# Side-chain replacements in a minibinder against a Neptunomonas DUF924 protein

The target is a DUF924 domain-containing protein from Neptunomonas, possibly just one domain of it. Its site is mostly helical, mixing acidic side chains with nonpolar ones, and a 93-residue minibinder meets it through its second and third helices.

Target sequence: MAFICQQHRKKYENLGDQDLINYWFHWMQGSETPYQNKEWKNALPFVGGAFDLATMLIKRNPDAPLILNLMSLSAIYASNILHHMDREEESDQVILYTQELLLEEKPATLNDSKYFKTLCDESAHNDFVKSHLNMHLYQREYISESLH

Starting binder: MKKLKNISKKELNKKIKKLVKKLGKKFGLTEEQIRQLVFAAKIFVRRSLKPGGPDAAWRAKRSLERLLKFFGFTEKQIDYVLKTLYKFIDKYR

All structures here are computed, so every effect on binding is a prediction rather than a measurement. Replacements are always in the binder, and each round is compared with the working design, the best so far.

## Round 1: phenylalanine 39 to serine

Phe39, on helix 2, packs against target Ile95, Cys120 and Glu122. The replacement is predicted to stabilize the complex and enters the working design. Ser39 hydrogen-bonds to the target backbone at Cys120 and Glu122, suggesting that a small hydroxyl suits this spot better than a ring.

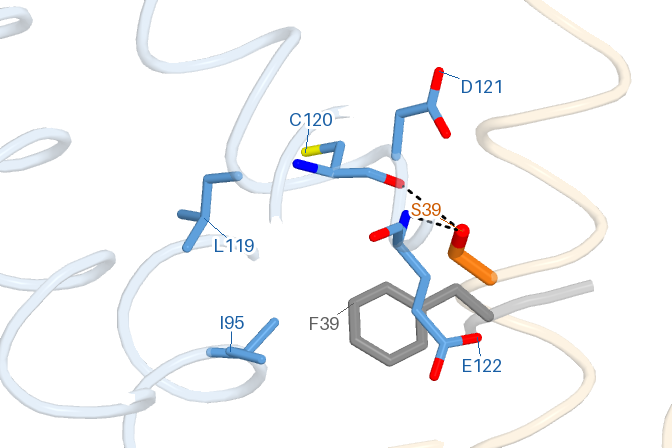
Phenylalanine 39 (old, gray) to serine (new, orange), with target Ile95, Cys120 and Glu122 in blue. Throughout, dashed lines are the polar contacts of just the one model drawn; the discussion ignores those that don't recur across predictions.

## Round 2: serine 63 to threonine

On helix 3, Ser63 hydrogen-bonds to the backbone of target Leu96. Threonine is predicted to stabilize the complex and is kept. It retains that bond and also packs against Leu96 and target Gln99, probably thanks to its extra methyl group.

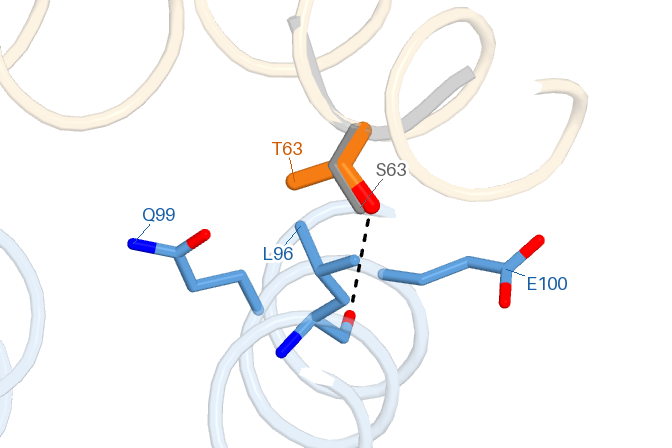
Serine 63 to threonine, beside target Leu96, Gln99 and Glu100.

## Round 3: lysine 42 to glutamate, alanine 60 to valine

Lys42 forms a salt bridge with target Glu122, and Ala60 rests on target Leu96. Together the replacements are predicted to destabilize the complex severely and are dropped. No reliable binding arrangement emerges. Glu42 may repel Glu122, or the branched valine may crowd Leu96.

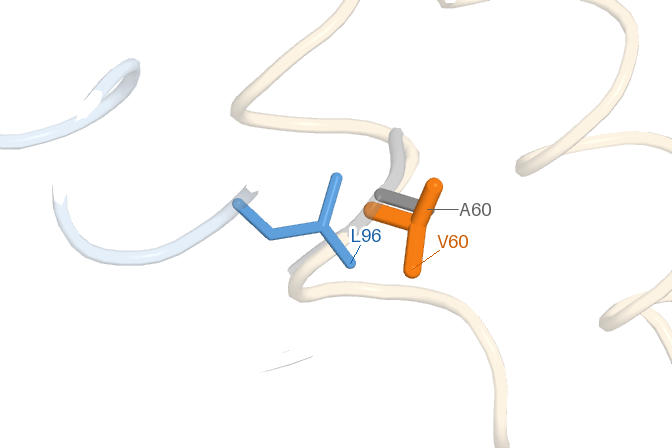
Alanine 60 to valine near target Leu96, with the variant overlaid on the earlier pose.

## Round 4: glutamate 32 to glutamine, phenylalanine 70 to threonine

Glu32 pairs with target Lys117, while Phe70 lies against target Leu103, Leu110 and Asn111. This variant is predicted to destabilize the complex greatly and is set aside. Its placement is uncertain. Losing either the charge pair or the broad nonpolar ring could be responsible.

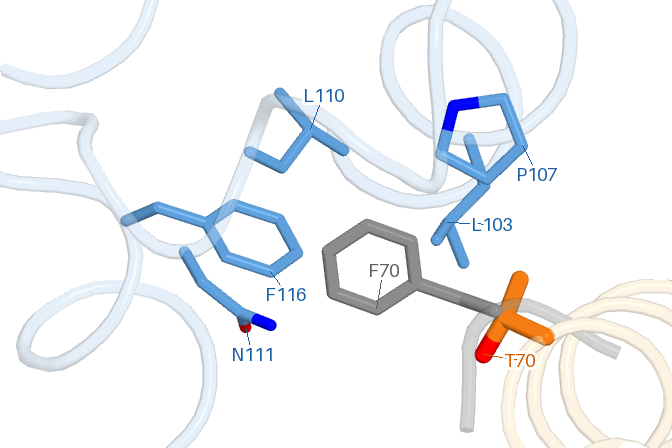
Phenylalanine 70 to threonine, by target Leu103, Leu110 and Phe116.

## Round 5: serine 39 to asparagine

Ser39 hydrogen-bonds to the backbone of target Glu122. Asparagine is predicted to destabilize the complex sharply, so serine stays. The model finds no dependable pose. Polarity alone seems insufficient, and the larger amide may not fit where the hydroxyl does.

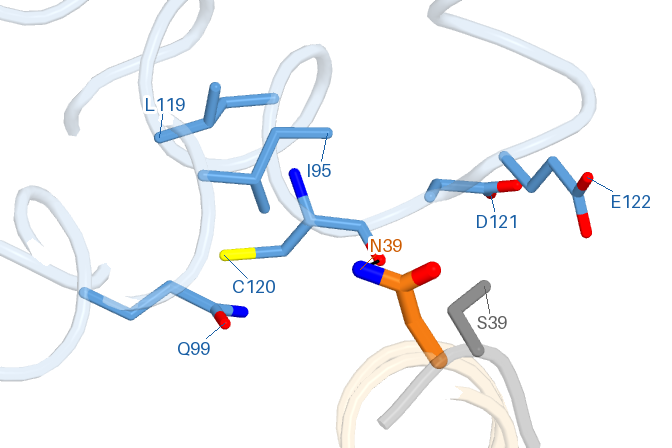
Serine 39 to asparagine, near target Cys120, Asp121 and Glu122.

## Round 6: glutamine 33 to lysine, proline 51 to phenylalanine

Neither of these helix 2 residues touches the target consistently. The pair is predicted to stabilize the complex, and both are carried forward.

The new side chains also lack steady contacts. Elsewhere, binder Ile43, Arg47 and Leu67 gain packing against target Ile95, Leu96 and Phe116, respectively, while binder Glu32 and Lys42 lose their salt bridges. The effect appears indirect, perhaps because removing proline changes how the helix ends, but neither replacement is tested alone.

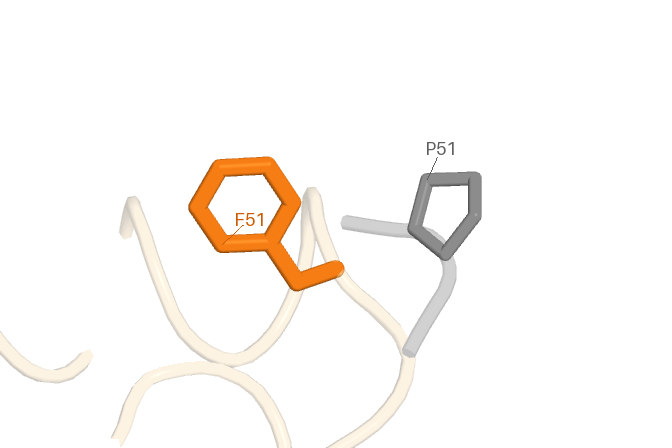
Proline 51 to phenylalanine, with the old binder overlaid on the new pose and no target residue close enough to draw.

## Round 7: arginine 59 to aspartate, leucine 67 to phenylalanine

Arg59 makes a salt bridge with target Glu100, and Leu67 nestles against target Gln99, Leu103 and Phe116. Predicted stability is essentially unchanged, and the working design stands.

Asp59 gives up the bridge and only grazes target Gln93 and Leu96. Phe67 keeps leucine's partners and adds target Cys120. Binder Glu32 regains its bridge and Ser39 another backbone bond, but binder Ile43, Phe70 and Phe71 lose some packing. Gains and losses may cancel.

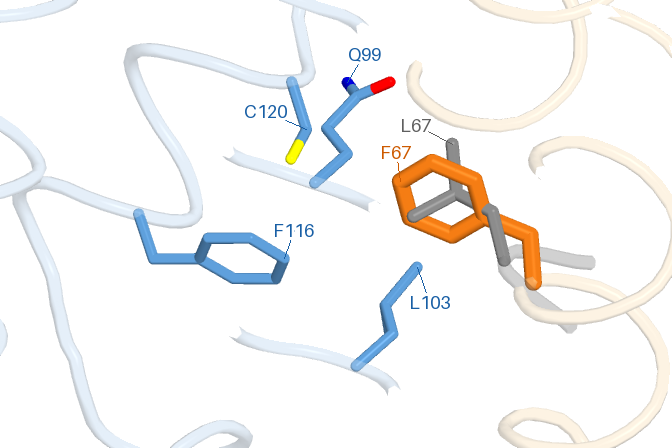
Leucine 67 to phenylalanine, among target Gln99, Leu103, Phe116 and Cys120.

## Round 8: arginine 35 to asparagine, serine 39 to histidine

Arg35 forms a salt bridge with target Asp121, and Ser39 bonds to the backbone of target Glu122. The combination is predicted to destabilize the complex and is not kept.

Asn35 still touches Asp121 but has no charge to pair with it. His39 packs against target Ile95, Cys120, Glu122 and His125, and bonds to the backbone of Leu119 instead. The wider contact apparently fails to offset the lost bridge, the lost serine bond, or both.

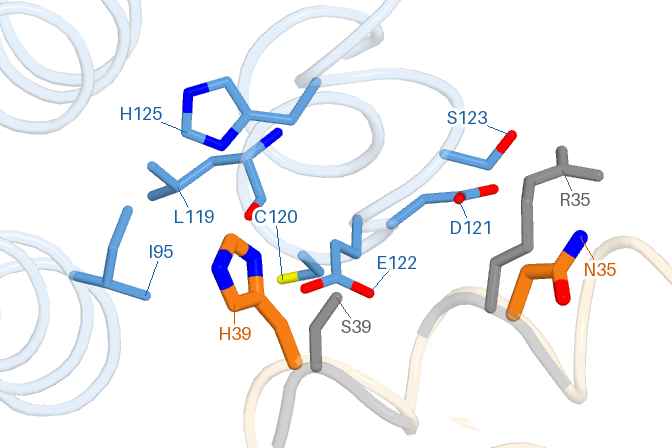
Serine 39 to histidine and arginine 35 to asparagine, near target Leu119, Asp121, Glu122 and His125.

## Round 9: alanine 60 to phenylalanine, leucine 67 to phenylalanine

Ala60 touches target Leu96, and Leu67 contacts target Gln99, Leu103 and Phe116. The two rings are predicted to destabilize the complex greatly and are discarded.

Phe60 still meets Leu96, but binder Arg47 no longer does, and Phe67 trades Leu103 and Phe116 for target Cys120. Since Phe67 is tolerated alongside Asp59 in round 7, bulk at position 60 is the likelier cause.

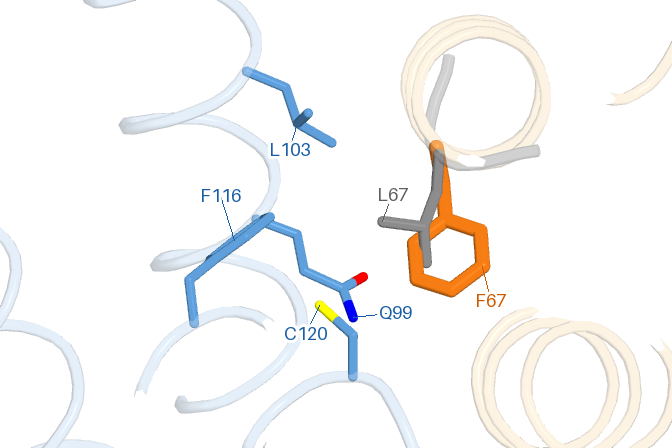
Leucine 67 to phenylalanine, with target Gln99, Leu103, Phe116 and Cys120.

## Round 10: glutamate 32 to arginine, leucine 67 to tyrosine

Glu32 now only brushes target Lys117, while Leu67 packs against target Gln99, Leu103 and Phe116. This pairing is predicted to destabilize the complex severely and goes no further. No trustworthy pose results. Arginine may repel Lys117, or tyrosine may push a hydroxyl into mostly nonpolar surroundings.

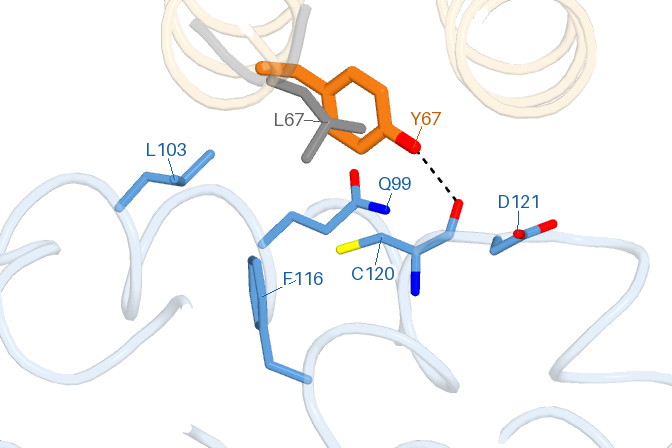
Leucine 67 to tyrosine, beside target Leu103, Phe116 and Cys120.

## Round 11: glutamine 36 to glutamate

Gln36 lightly touches target Lys117, Cys120 and Asp121. Glutamate is predicted to destabilize the complex sharply and is rejected. The binder's position becomes uncertain. Because the shape hardly changes, negative charge beside Asp121 is the probable cause.

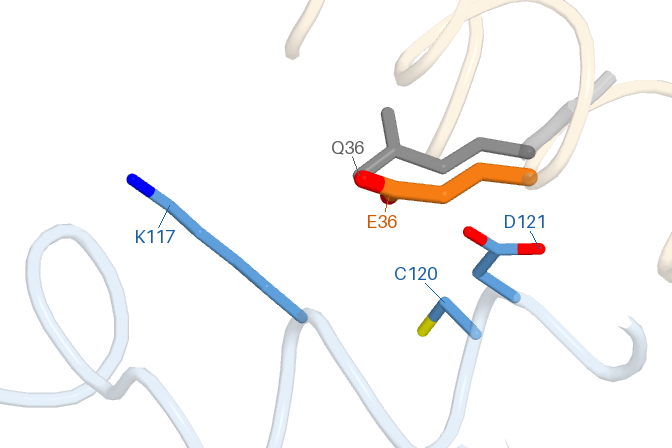
Glutamine 36 to glutamate near target Lys117, Cys120 and Asp121, with the variant overlaid on the earlier pose.

## Round 12: glutamine 36 to isoleucine, arginine 66 to lysine

Gln36 skims target Lys117, Cys120 and Asp121, and Arg66 just reaches target Leu103. These replacements are predicted to stabilize the complex, and both join the working design.

Ile36 packs on Cys120, while Lys66 remains marginal. Binder Lys42 recovers its bridge to target Glu122, and binder Phe71 gains packing against target Phe116 and Lys117. A nonpolar neighbor plausibly suits Cys120, though the credit cannot be divided between the replacements.

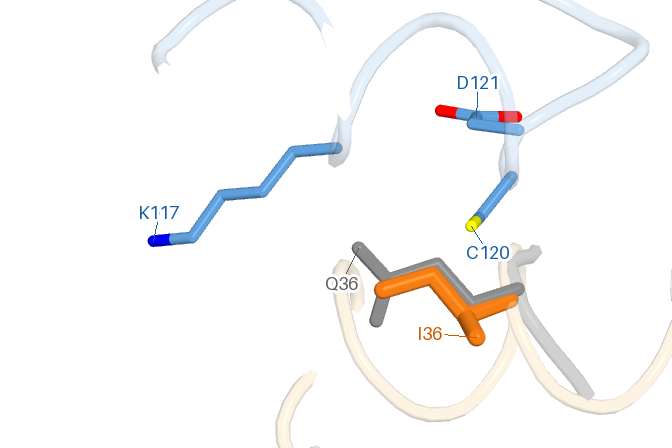
Glutamine 36 to isoleucine, next to target Lys117, Cys120 and Asp121.

## Round 13: isoleucine 43 to valine, arginine 46 to tyrosine

Ile43 packs against target Asp92, Ile95 and Leu96, and Arg46 forms salt bridges with target Glu88 and Asp92. A large destabilization is predicted, and neither replacement is kept.

The binder adopts a different pose, with Val43 against target Leu96, Gln99 and Glu100, and Tyr46 on Leu96. Losing the bridges, shortening the isoleucine, or both may unseat helix 2.

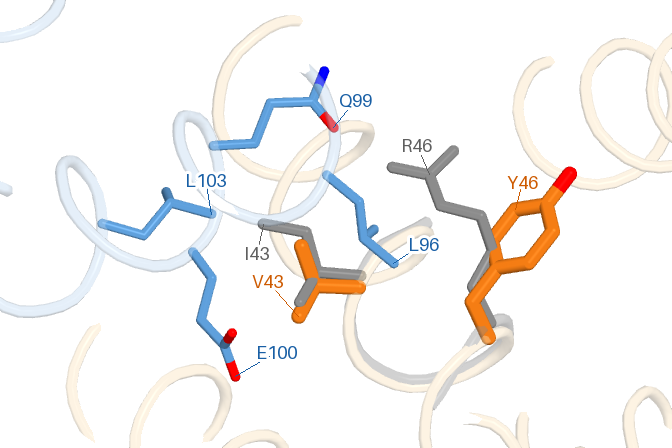
Isoleucine 43 to valine and arginine 46 to tyrosine near target Leu96, Gln99 and Glu100, with the old binder overlaid on the new pose.

## Round 14: arginine 47 to lysine, leucine 67 to histidine

Arg47 leans on target Leu96, and Leu67 on target Gln99, Leu103 and Phe116. The variant is predicted to destabilize the complex greatly and is abandoned.

Lys47 keeps Leu96, but His67 exchanges Phe116 for target Cys120. Binder Arg46 also loses target Glu88, and binder Ala60 loses Leu96. The polar ring may suit this greasy patch poorly, although lysine could contribute.

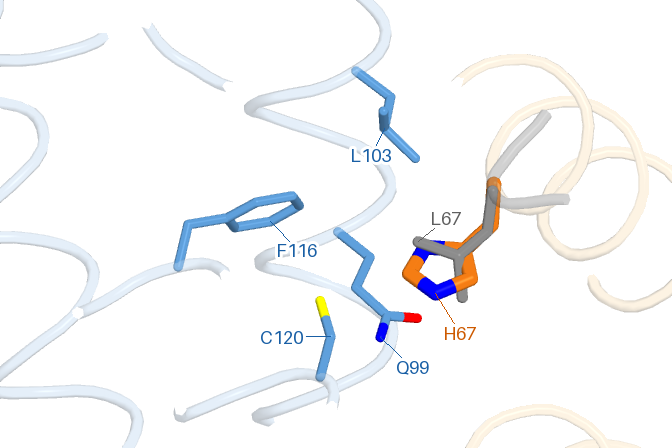
Leucine 67 to histidine, among target Gln99, Leu103, Phe116 and Cys120.

## Round 15: glutamate 31 to aspartate

Glu31, on helix 2, has no lasting target contact. Aspartate is predicted to leave stability about the same and is not adopted. It too makes no steady contact, and the charge is preserved, which probably explains the result.

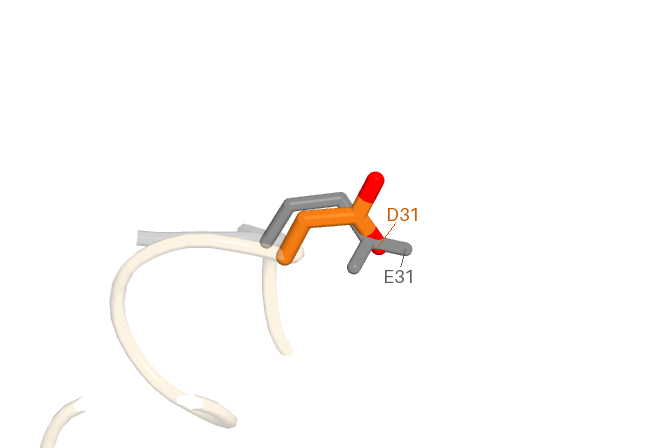
Glutamate 31 to aspartate, with no target residue close enough to draw.

## Round 16: asparagine 6 to glycine

Asn6 sits in a loop without consistent target contact. The predicted effect is negligible, and asparagine remains. Glycine makes no stable contact either, so this position seems to matter little to the interface.

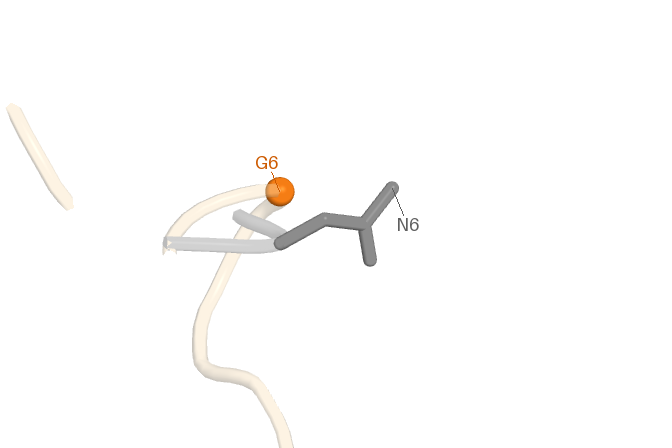
Asparagine 6 to glycine, with no target residue near enough to show.

## Round 17: phenylalanine 70 to methionine

Phe70 packs against target Leu103, Pro107, Leu110, Asn111 and Phe116. Methionine is predicted to destabilize the complex severely, so phenylalanine stays. The model cannot place this variant with confidence. A flexible nonpolar chain apparently cannot stand in for the flat ring, and the loss of that ring may also account for round 4.

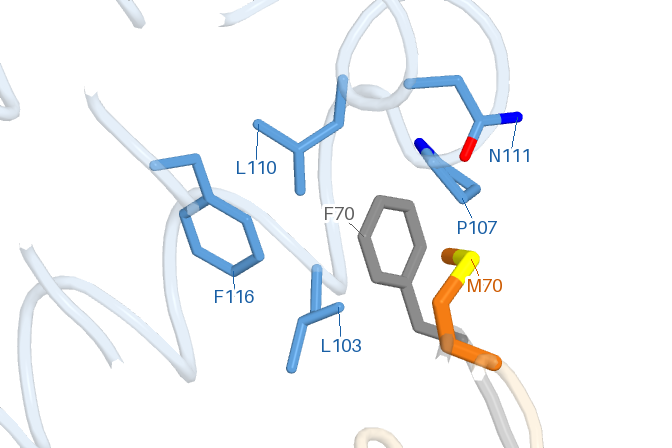
Phenylalanine 70 to methionine by target Leu103, Pro107, Leu110 and Phe116, with the variant overlaid on the earlier pose.

## The final design

The best design comes from round 12 and carries Lys33, Ile36, Ser39, Phe51, Thr63 and Lys66. It is predicted to form a far more stable complex than the starting binder, with a confidently modeled interface.

Final binder: MKKLKNISKKELNKKIKKLVKKLGKKFGLTEEKIRILVSAAKIFVRRSLKFGGPDAAWRAKRTLEKLLKFFGFTEKQIDYVLKTLYKFIDKYR

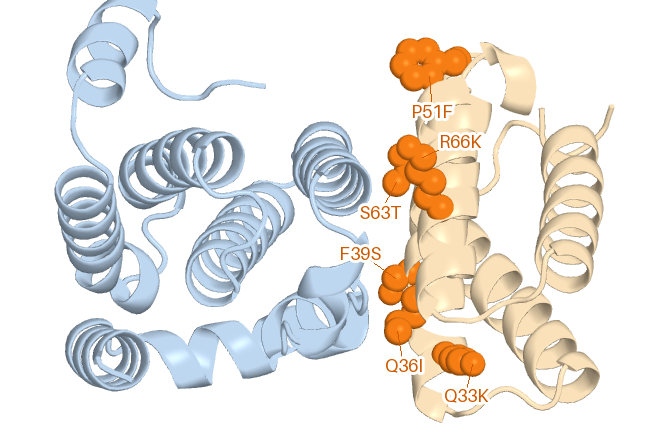
The final complex, with the target pale blue, the binder pale orange and side chains changed from the start as orange spheres.

## What this target wants from a binder

The predictions favor a nonpolar center: binder Ile43 against target Ile95 and Leu96, Thr63 against Leu96 and Gln99, and Ile36 on Cys120. Binder Leu67, Phe70 and Phe71 cover the patch around target Phe116, with the strongest evidence for the ring at 70. Binder position 39 does best with a small hydroxyl that reaches the target backbone.

Around this center, the models favor complementary charges. Binder Lys9, Arg46 and Lys50 face target Glu88, Asp92 and Glu89, while binder Arg35, Lys42 and Arg59 pair with target Asp121, Glu122 and Glu100. Binder Glu32 meets target Lys117. None of these bridges is tested alone, and the one from Arg59 appears dispensable in at least one setting.

In the binder, the predictions argue most directly against glutamate at 36, asparagine at 39 and methionine at 70. Paired replacements suggest, less certainly, avoiding bulk at 60, polar rings at 67, charge reversal at 32 or 42, and loss of arginine at 35 or 46.